Student: How does a binder hold on to a surface crowded with charges, where polar groups must give up water to make contact?

Tutor: That is the problem posed by this DUF503 domain-containing protein from Desulfuromonadia. The site spans helix and strands, mixing many acidic side chains with some arginines and a little nonpolar surface. All structures and binding outcomes here are computed from modelled interfaces, not measured.

Student: The target sequence is: MIVGTARFDLRLHGVQSLKQKRSVIQRLLHQLRTSCPVSVAEVGHNDLLQRSLIGACIVSTSEELIDSVLRRLETKIETSGSVEMIDSETELIHYGELLH

The starting nanobody is: EVQLVESGGGLVQAGGSLRLSCAASGSTLSGGRSRWYRQAPGKQRELVASINNKGRAIYVDSVKGRFTISRDNAENTLYLQMNSLKPEDTAVYYCWDPDPENLDYDYWGQGTQVTVSS

Backbone model:
Amino acid sequence: MIVGTARFDLRLHGVQSLKQKRSVIQRLLHQLRTSCPVSVAEVGHNDLLQRSLIGACIVSTSEELIDSVLRRLETKIETSGSVEMIDSETELIHYGELLH
Amino acid sequence: EVQLVESGGGLVQAGGSLRLSCAASGSTLSGGRSRWYRQAPGKQRELVASINNKGRAIYVDSVKGRFTISRDNAENTLYLQMNSLKPEDTAVYYCWDPDPENLDYDYWGQGTQVTVSS
């Protein structure tokens, strides 16, 4: 079992209220969920109007599948035009056979 | 003082190729995310390609398969190889790199003109 995780540090240009921020982020999260088989949420910078940390995860037995999905996710964010990604980090966590 | 300087632009026939370079002087590239943008006359600046801290490239659909972004950390230089150029690729091309110590601050080059004639 392999768990892939990603964190995307985003800058939100022109956002001036928490209501506006929630609209931008919820639209982004919906687009990501629709296009990629991942769990996604805002996981940091929640109280900052012009920043957001988006977390994502996926489980599989295939490193290649996880890598492909996380790359597609990063591409979707980078090319969206609605947010600016300033940093990204991905990780694969391998779980061996079940404990005995 | 950090300066980004683009080069390699010029006039080329449709179907031709150009290689843009962006050299950082006074410091190094951040080692994080670097980007190429372009701005055509009368249009807003748009993303062309980016490369992340692990060297993975991302392209907008209009250039995918034709352009290749790369970075040589030893030479402190960002590249954009542009093949199969079209008149719609005509723009001023800018490189971008973030300030490694302040993520709210960015460095931009002055731009290099690319003109593609039919």

Numbering is sequential along each chain, not by an antibody scheme. Each step mutates the template, the best design so far.

The first is D106E. In the binder's CDR3, Asp106 forms a salt bridge with target Arg11 but lies near target Glu84. Is the variant predicted to bind more weakly or more strongly?

Tutor: Probably neither; the predictions are roughly equal, so the template stays. Glutamate keeps both the salt bridge and the acidic neighbour, so its extra length seems to change little.

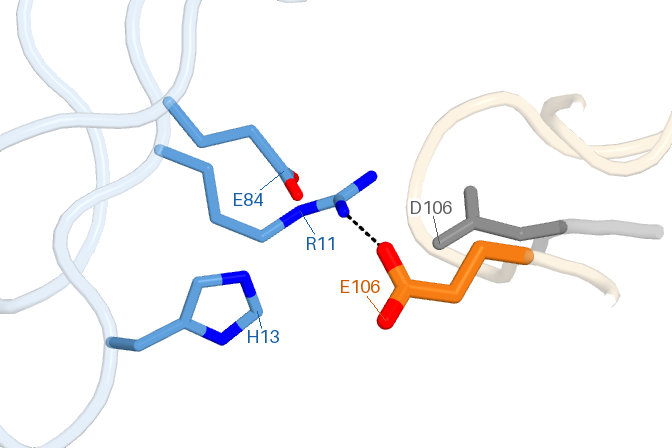
D106E near target Arg11, His13 and Glu84, with the old side chain gray, the new one orange and target residues blue. Dashes in these pictures mark polar contacts in a single prediction; the description keeps to bonds found in a majority of the models.

Student: In CDR2, Arg56 pairs with target Glu74 and rests against the like-charged target Arg71. Does R56S outperform the template?

Tutor: No, they are predicted to perform alike. Serine makes no lasting contact. Perhaps losing an attraction and a repulsion together evens out.

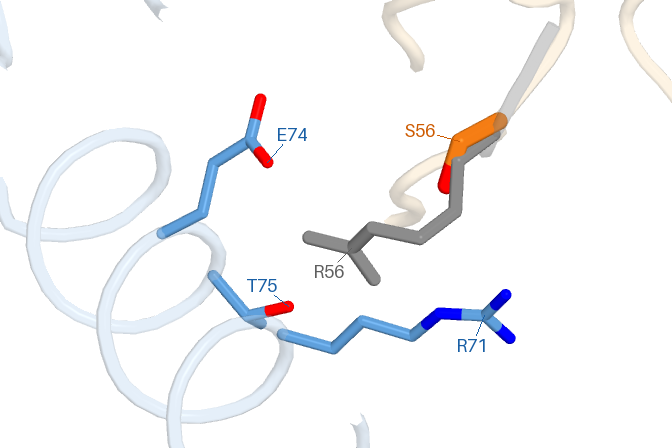
R56S beside target Arg71, Glu74 and Thr75.

Student: R56N/D104S changes that arginine along with CDR3's Asp104, which pairs with target Arg51. What happens to predicted affinity?

Tutor: Predicted affinity holds steady, and the template is kept. Asn56 hydrogen-bonds to target Arg71, the Ser104 backbone to target Arg11, and binder Leu103 now leans on target Arg51. These contacts may offset the lost salt bridges.

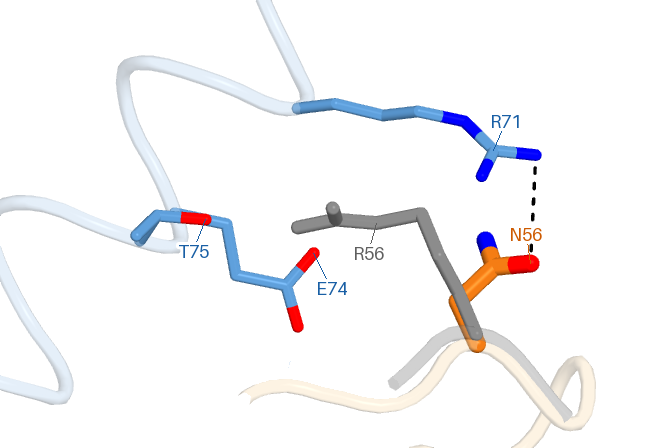
R56N beside target Arg71, Glu74 and Thr75.

Student: Asn52 in CDR2 hydrogen-bonds to target Glu74. Should N52R be considered a predicted gain-of-binding variant?

Tutor: No, it is predicted to lose binding heavily. No reliable bound arrangement emerges. Arginine suits an acid in principle, but may be too bulky here.

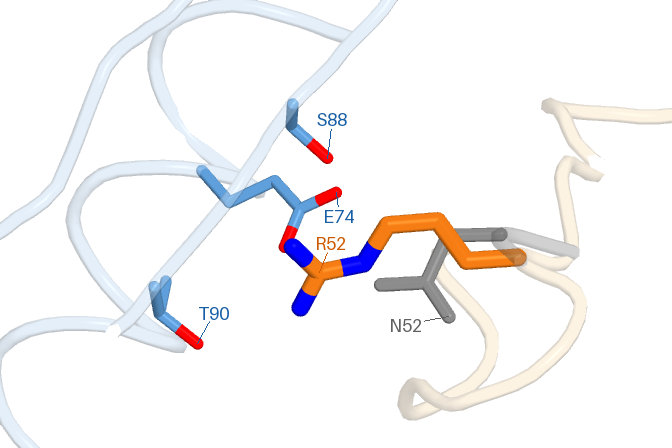
N52R overlaid on the template's pose, with target Glu74, Ser88 and Thr90.

Student: Next is R35S/Y59V. CDR1's Arg35 pairs with target Glu78 and Glu84 and hydrogen-bonds to the target's Met85 backbone, while CDR2's Tyr59 grazes target Thr79. Is the predicted binding weaker or stronger?

Tutor: Much weaker in the prediction, and the model cannot place the binder with confidence. Losing the well-connected arginine is the natural suspect, but the two mutations are not separated.

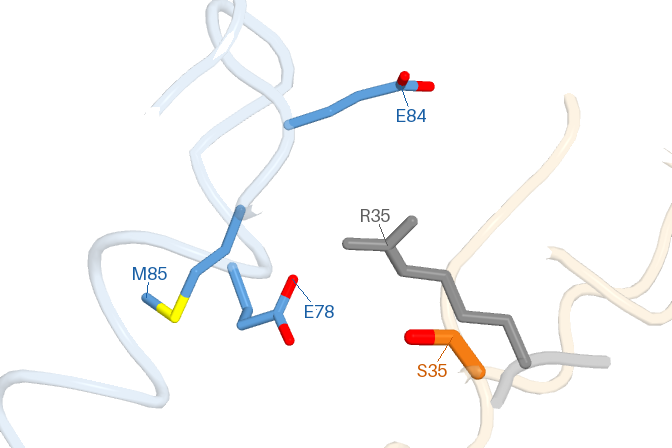
R35S with target Glu78, Glu84 and Met85.

Student: CDR2's Ile58 lies against Glu74, Thr75 and Glu78 on the target helix. Does I58N outperform the template?

Tutor: No, it underperforms badly in the prediction, with no dependable pose. Even charged residues have nonpolar carbon stems, which isoleucine probably covers better than asparagine can.

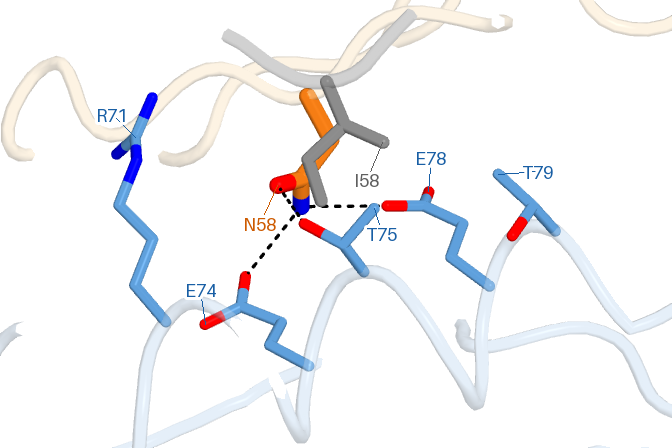
I58N with target Arg71, Glu74, Thr75, Glu78 and Thr79.

Student: CDR1's Arg33 forms salt bridges with target Glu74 and Glu78, touches target Met85 and hydrogen-bonds to target Ser88. What happens to computed affinity with R33S?

Tutor: Predicted affinity falls sharply, and the binding mode becomes uncertain. Serine presumably lacks the reach and charge to link the target's helix and strand.

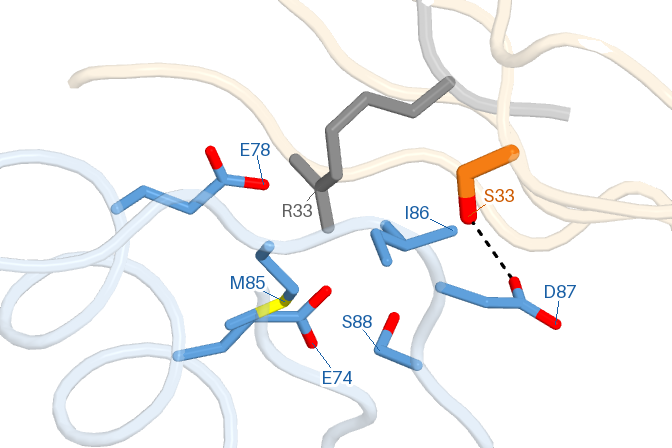
R33S with target Glu74, Glu78, Met85 and Ser88.

Student: R33Q puts a longer polar residue in place of that same bridging arginine. Is it expected to be a gain-of-binding variant?

Tutor: No, the predicted loss is large, again without a trustworthy pose. Glutamine can donate hydrogen bonds, but these two glutamates appear to call for a cation.

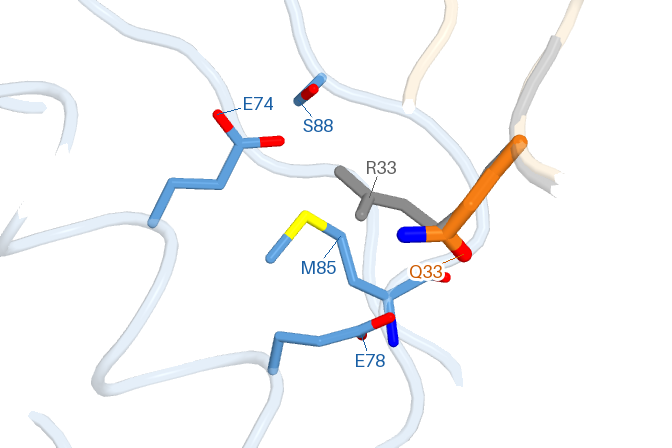
R33Q overlaid on the template's pose, with target Glu74, Glu78, Met85 and Ser88.

Student: R35K replaces the arginine that reaches target Glu78, Glu84 and the Met85 backbone. Is the modelled binding weaker or stronger?

Tutor: Stronger, by the prediction, and it becomes the template. Lysine keeps the Glu78 salt bridge and the backbone bond, while binder Tyr37 picks up Glu84. Elsewhere, binder Asn52 loses its bond to target Glu74, and binder Arg33 lies less snugly against Glu78. The smaller cation may fit better, though the contacts alone don't explain the gain.

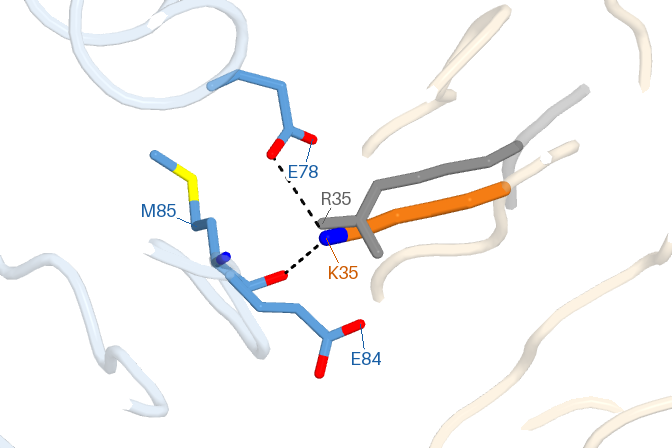
R35K with target Glu78, Glu84 and Met85.

Student: In CDR3, Trp96 rests on target Glu84 and Ile86, and the Leu103 backbone hydrogen-bonds to target Arg11. Does W96Y/L103I outperform the template?

Tutor: No, it is predicted to underperform. Tyr96 hydrogen-bonds to Glu84 but leaves Ile86, while Ile103 keeps the backbone bond and meets target Arg51. Despite new polar contacts elsewhere, binder Arg33 loses target Glu74 and binder Tyr37 loses Glu84. Those losses may matter, but either mutation could be responsible.

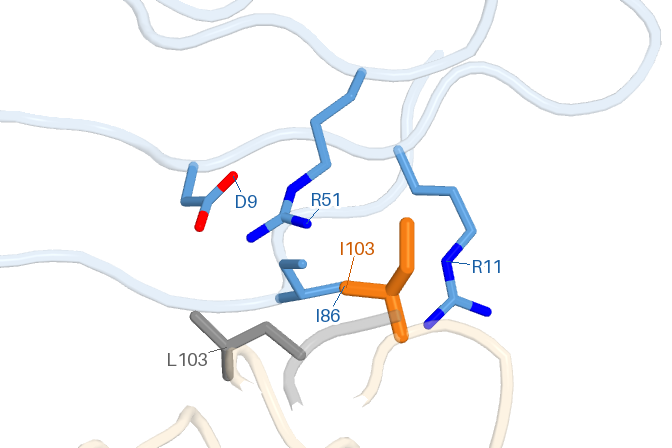
L103I with target Asp9, Arg11, Arg51 and Ile86.

Student: What happens to predicted affinity when I58Q replaces the isoleucine covering target Glu74, Thr75 and Glu78?

Tutor: Predicted affinity falls steeply. Gln58 hydrogen-bonds to Glu74 and Thr75, and binder Lys35 gains target Glu84, but only Glu74 stays covered. Together with I58N, this suggests that polar bonds are a poor substitute for nonpolar packing here.

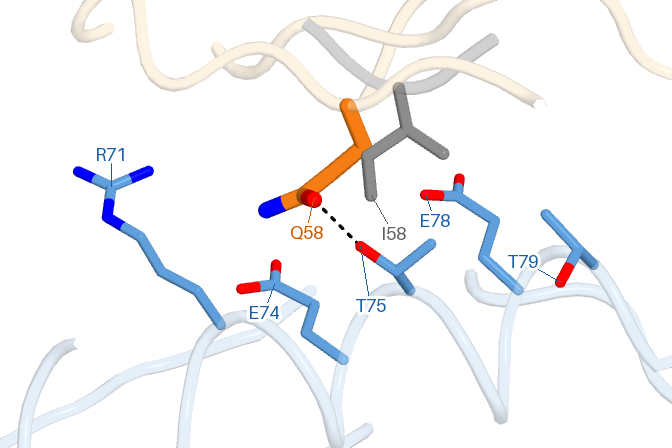
I58Q with target Arg71, Glu74, Thr75, Glu78 and Thr79.

Student: In this template, Arg56 still sits against target Arg71. Should R56N alone be considered a predicted gain-of-binding variant?

Tutor: No, it is neutral in the prediction and is not kept. Asn56 touches Arg71 without the repulsion. Binder Asn52 regains target Glu74, while binder Trp96 slips off target Glu84. The position seems tolerant.

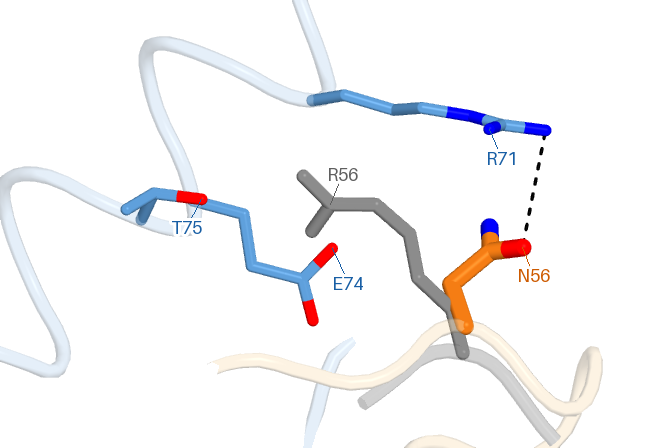
R56N beside target Arg71, Glu74 and Thr75.

Student: Gly32 in CDR1 has no consistent contact with the target. Is G32I predicted to bind more weakly or more strongly?

Tutor: It is predicted to bind more strongly, so it is carried forward. Ile32 settles against target Asp87. It plausibly adds contact surface where glycine offered none, and may also stiffen the loop.

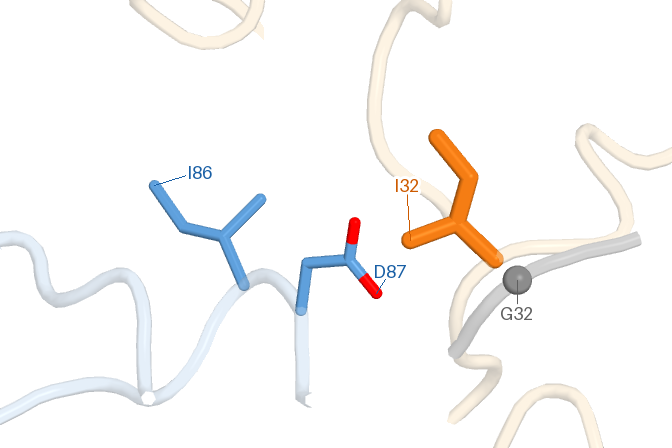
G32I with target Ile86 and Asp87.

Student: Arg56 now pairs with target Asp67 while still next to target Arg71, and Asp106 remains near target Arg11 and Glu84. Does R56N/D106N outperform the template?

Tutor: Yes, it is predicted to outperform, and becomes the template. Asn56 only brushes Arg71, and Asn106 hydrogen-bonds to Arg11. Binder Lys54 gains a bond to the target's Thr90 backbone, while binder Tyr37 loses Glu84. Removing two repulsions may be worth two salt bridges. The earlier neutral R56N hints at a role for D106N, but that mutation is not tested alone.

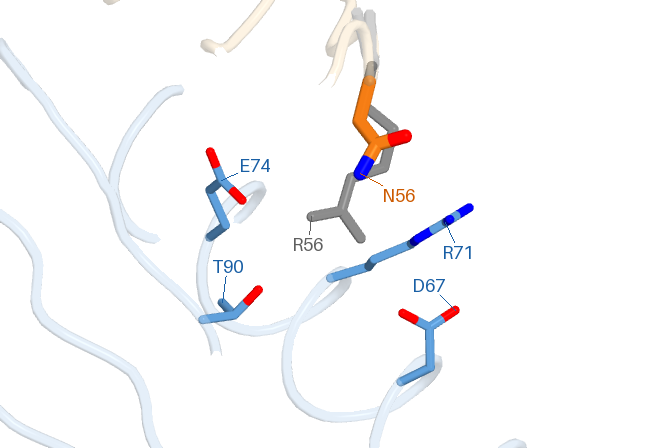
R56N with target Asp67, Arg71, Glu74 and Thr90.

Student: CDR2's Lys54 hydrogen-bonds to both side chain and backbone of target Thr90, and Trp96 lies on target Glu84. What happens to computed affinity with K54S/W96H?

Tutor: Predicted affinity falls a long way. Ser54 loses touch with the target, and His96 trades packing for a hydrogen bond to Glu84. Some contacts appear elsewhere, but binder Asn52 and Asn53 lose their bonds to target Glu74 and Glu89. Shorter reach at 54 or a smaller ring at 96 could be the cause.

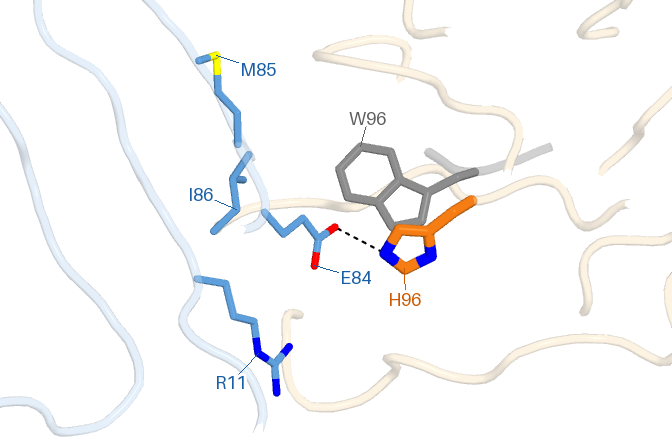
W96H with target Arg11, Glu84, Met85 and Ile86.

Student: Besides its bonds to target Glu74, Glu78 and Ser88, Arg33 now lies along target Met85 and Ile86. Is R33L predicted to be a gain-of-binding variant?

Tutor: No, it is expected to lose much of its binding, and no convincing pose is found. Leucine might suit the nonpolar neighbours but, like serine and glutamine, cannot form the salt bridges.

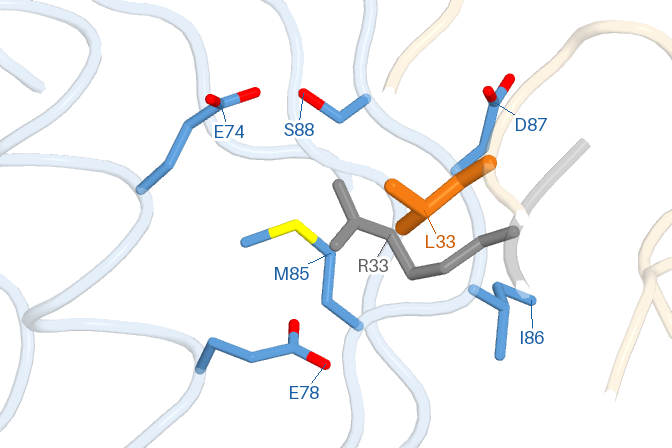
R33L with target Glu74, Glu78, Met85, Ile86 and Ser88.

Student: Tyr59 just grazes target Thr79. Is Y59L expected to bind more weakly or more strongly?

Tutor: Probably neither; the predictions are about level, and the template stands. Leu59 makes no persistent contact, and binder Tyr37 regains target Glu84. The tyrosine seems dispensable, which fits R35S being the main problem in the earlier pair.

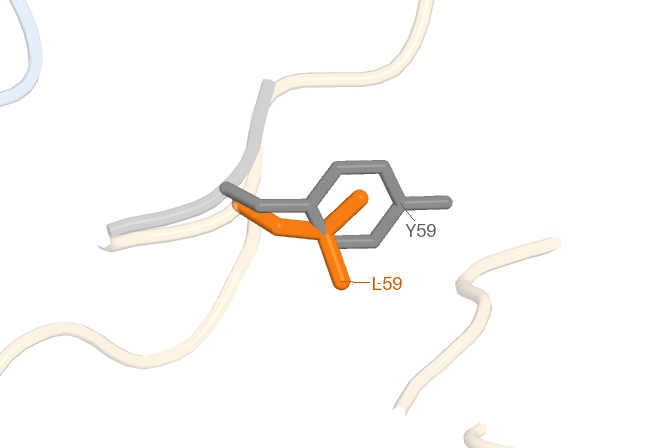
Y59L, with no target residue close enough to draw.

Student: Ile32 rests on target Asp87, and CDR3's Tyr105 lightly touches target Arg11. Does I32T/Y105L outperform the template?

Tutor: No, it underperforms in the prediction. Thr32 still meets Asp87 and Leu105 still skims Arg11, so the contacts explain neither the decline nor which mutation causes it.

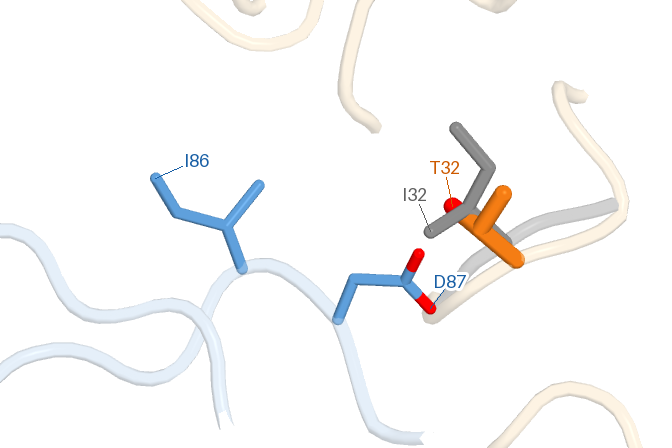
I32T with target Ile86 and Asp87.

Student: Which design is best overall?

Tutor: The one carrying G32I/R35K/R56N/D106N. It is predicted to bind far better than the start, with a confidently modelled interface.

Its sequence is: EVQLVESGGGLVQAGGSLRLSCAASGSTLSGIRSKWYRQAPGKQRELVASINNKGNAIYVDSVKGRFTISRDNAENTLYLQMNSLKPEDTAVYYCWDPDPENLDYNYWGQGTQVTVSS

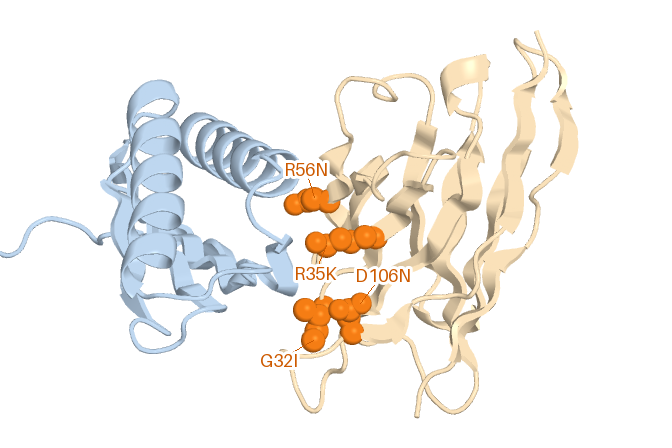
The final complex, with the target pale blue, the binder pale orange and side chains that differ from the start as orange spheres.

Student: So what does this target want from a binder?

Tutor: The predictions favor well-placed cations at the centre: arginine at binder position 33, facing target Glu74 and Glu78, and lysine at 35, reaching target Glu78 and the Met85 backbone. Around them, they favor isoleucine at 58 against the target helix and at 32 against target Asp87. On evidence from paired mutations only, they also favor keeping Lys54 and Trp96, and using neutral asparagines at 56 and 106, where the target presents both charges. Positions 56 and 59 look forgiving.

They argue against a neutral residue at 33, a bulky arginine at 52, and trading the nonpolar packing at 58 for hydrogen bonds.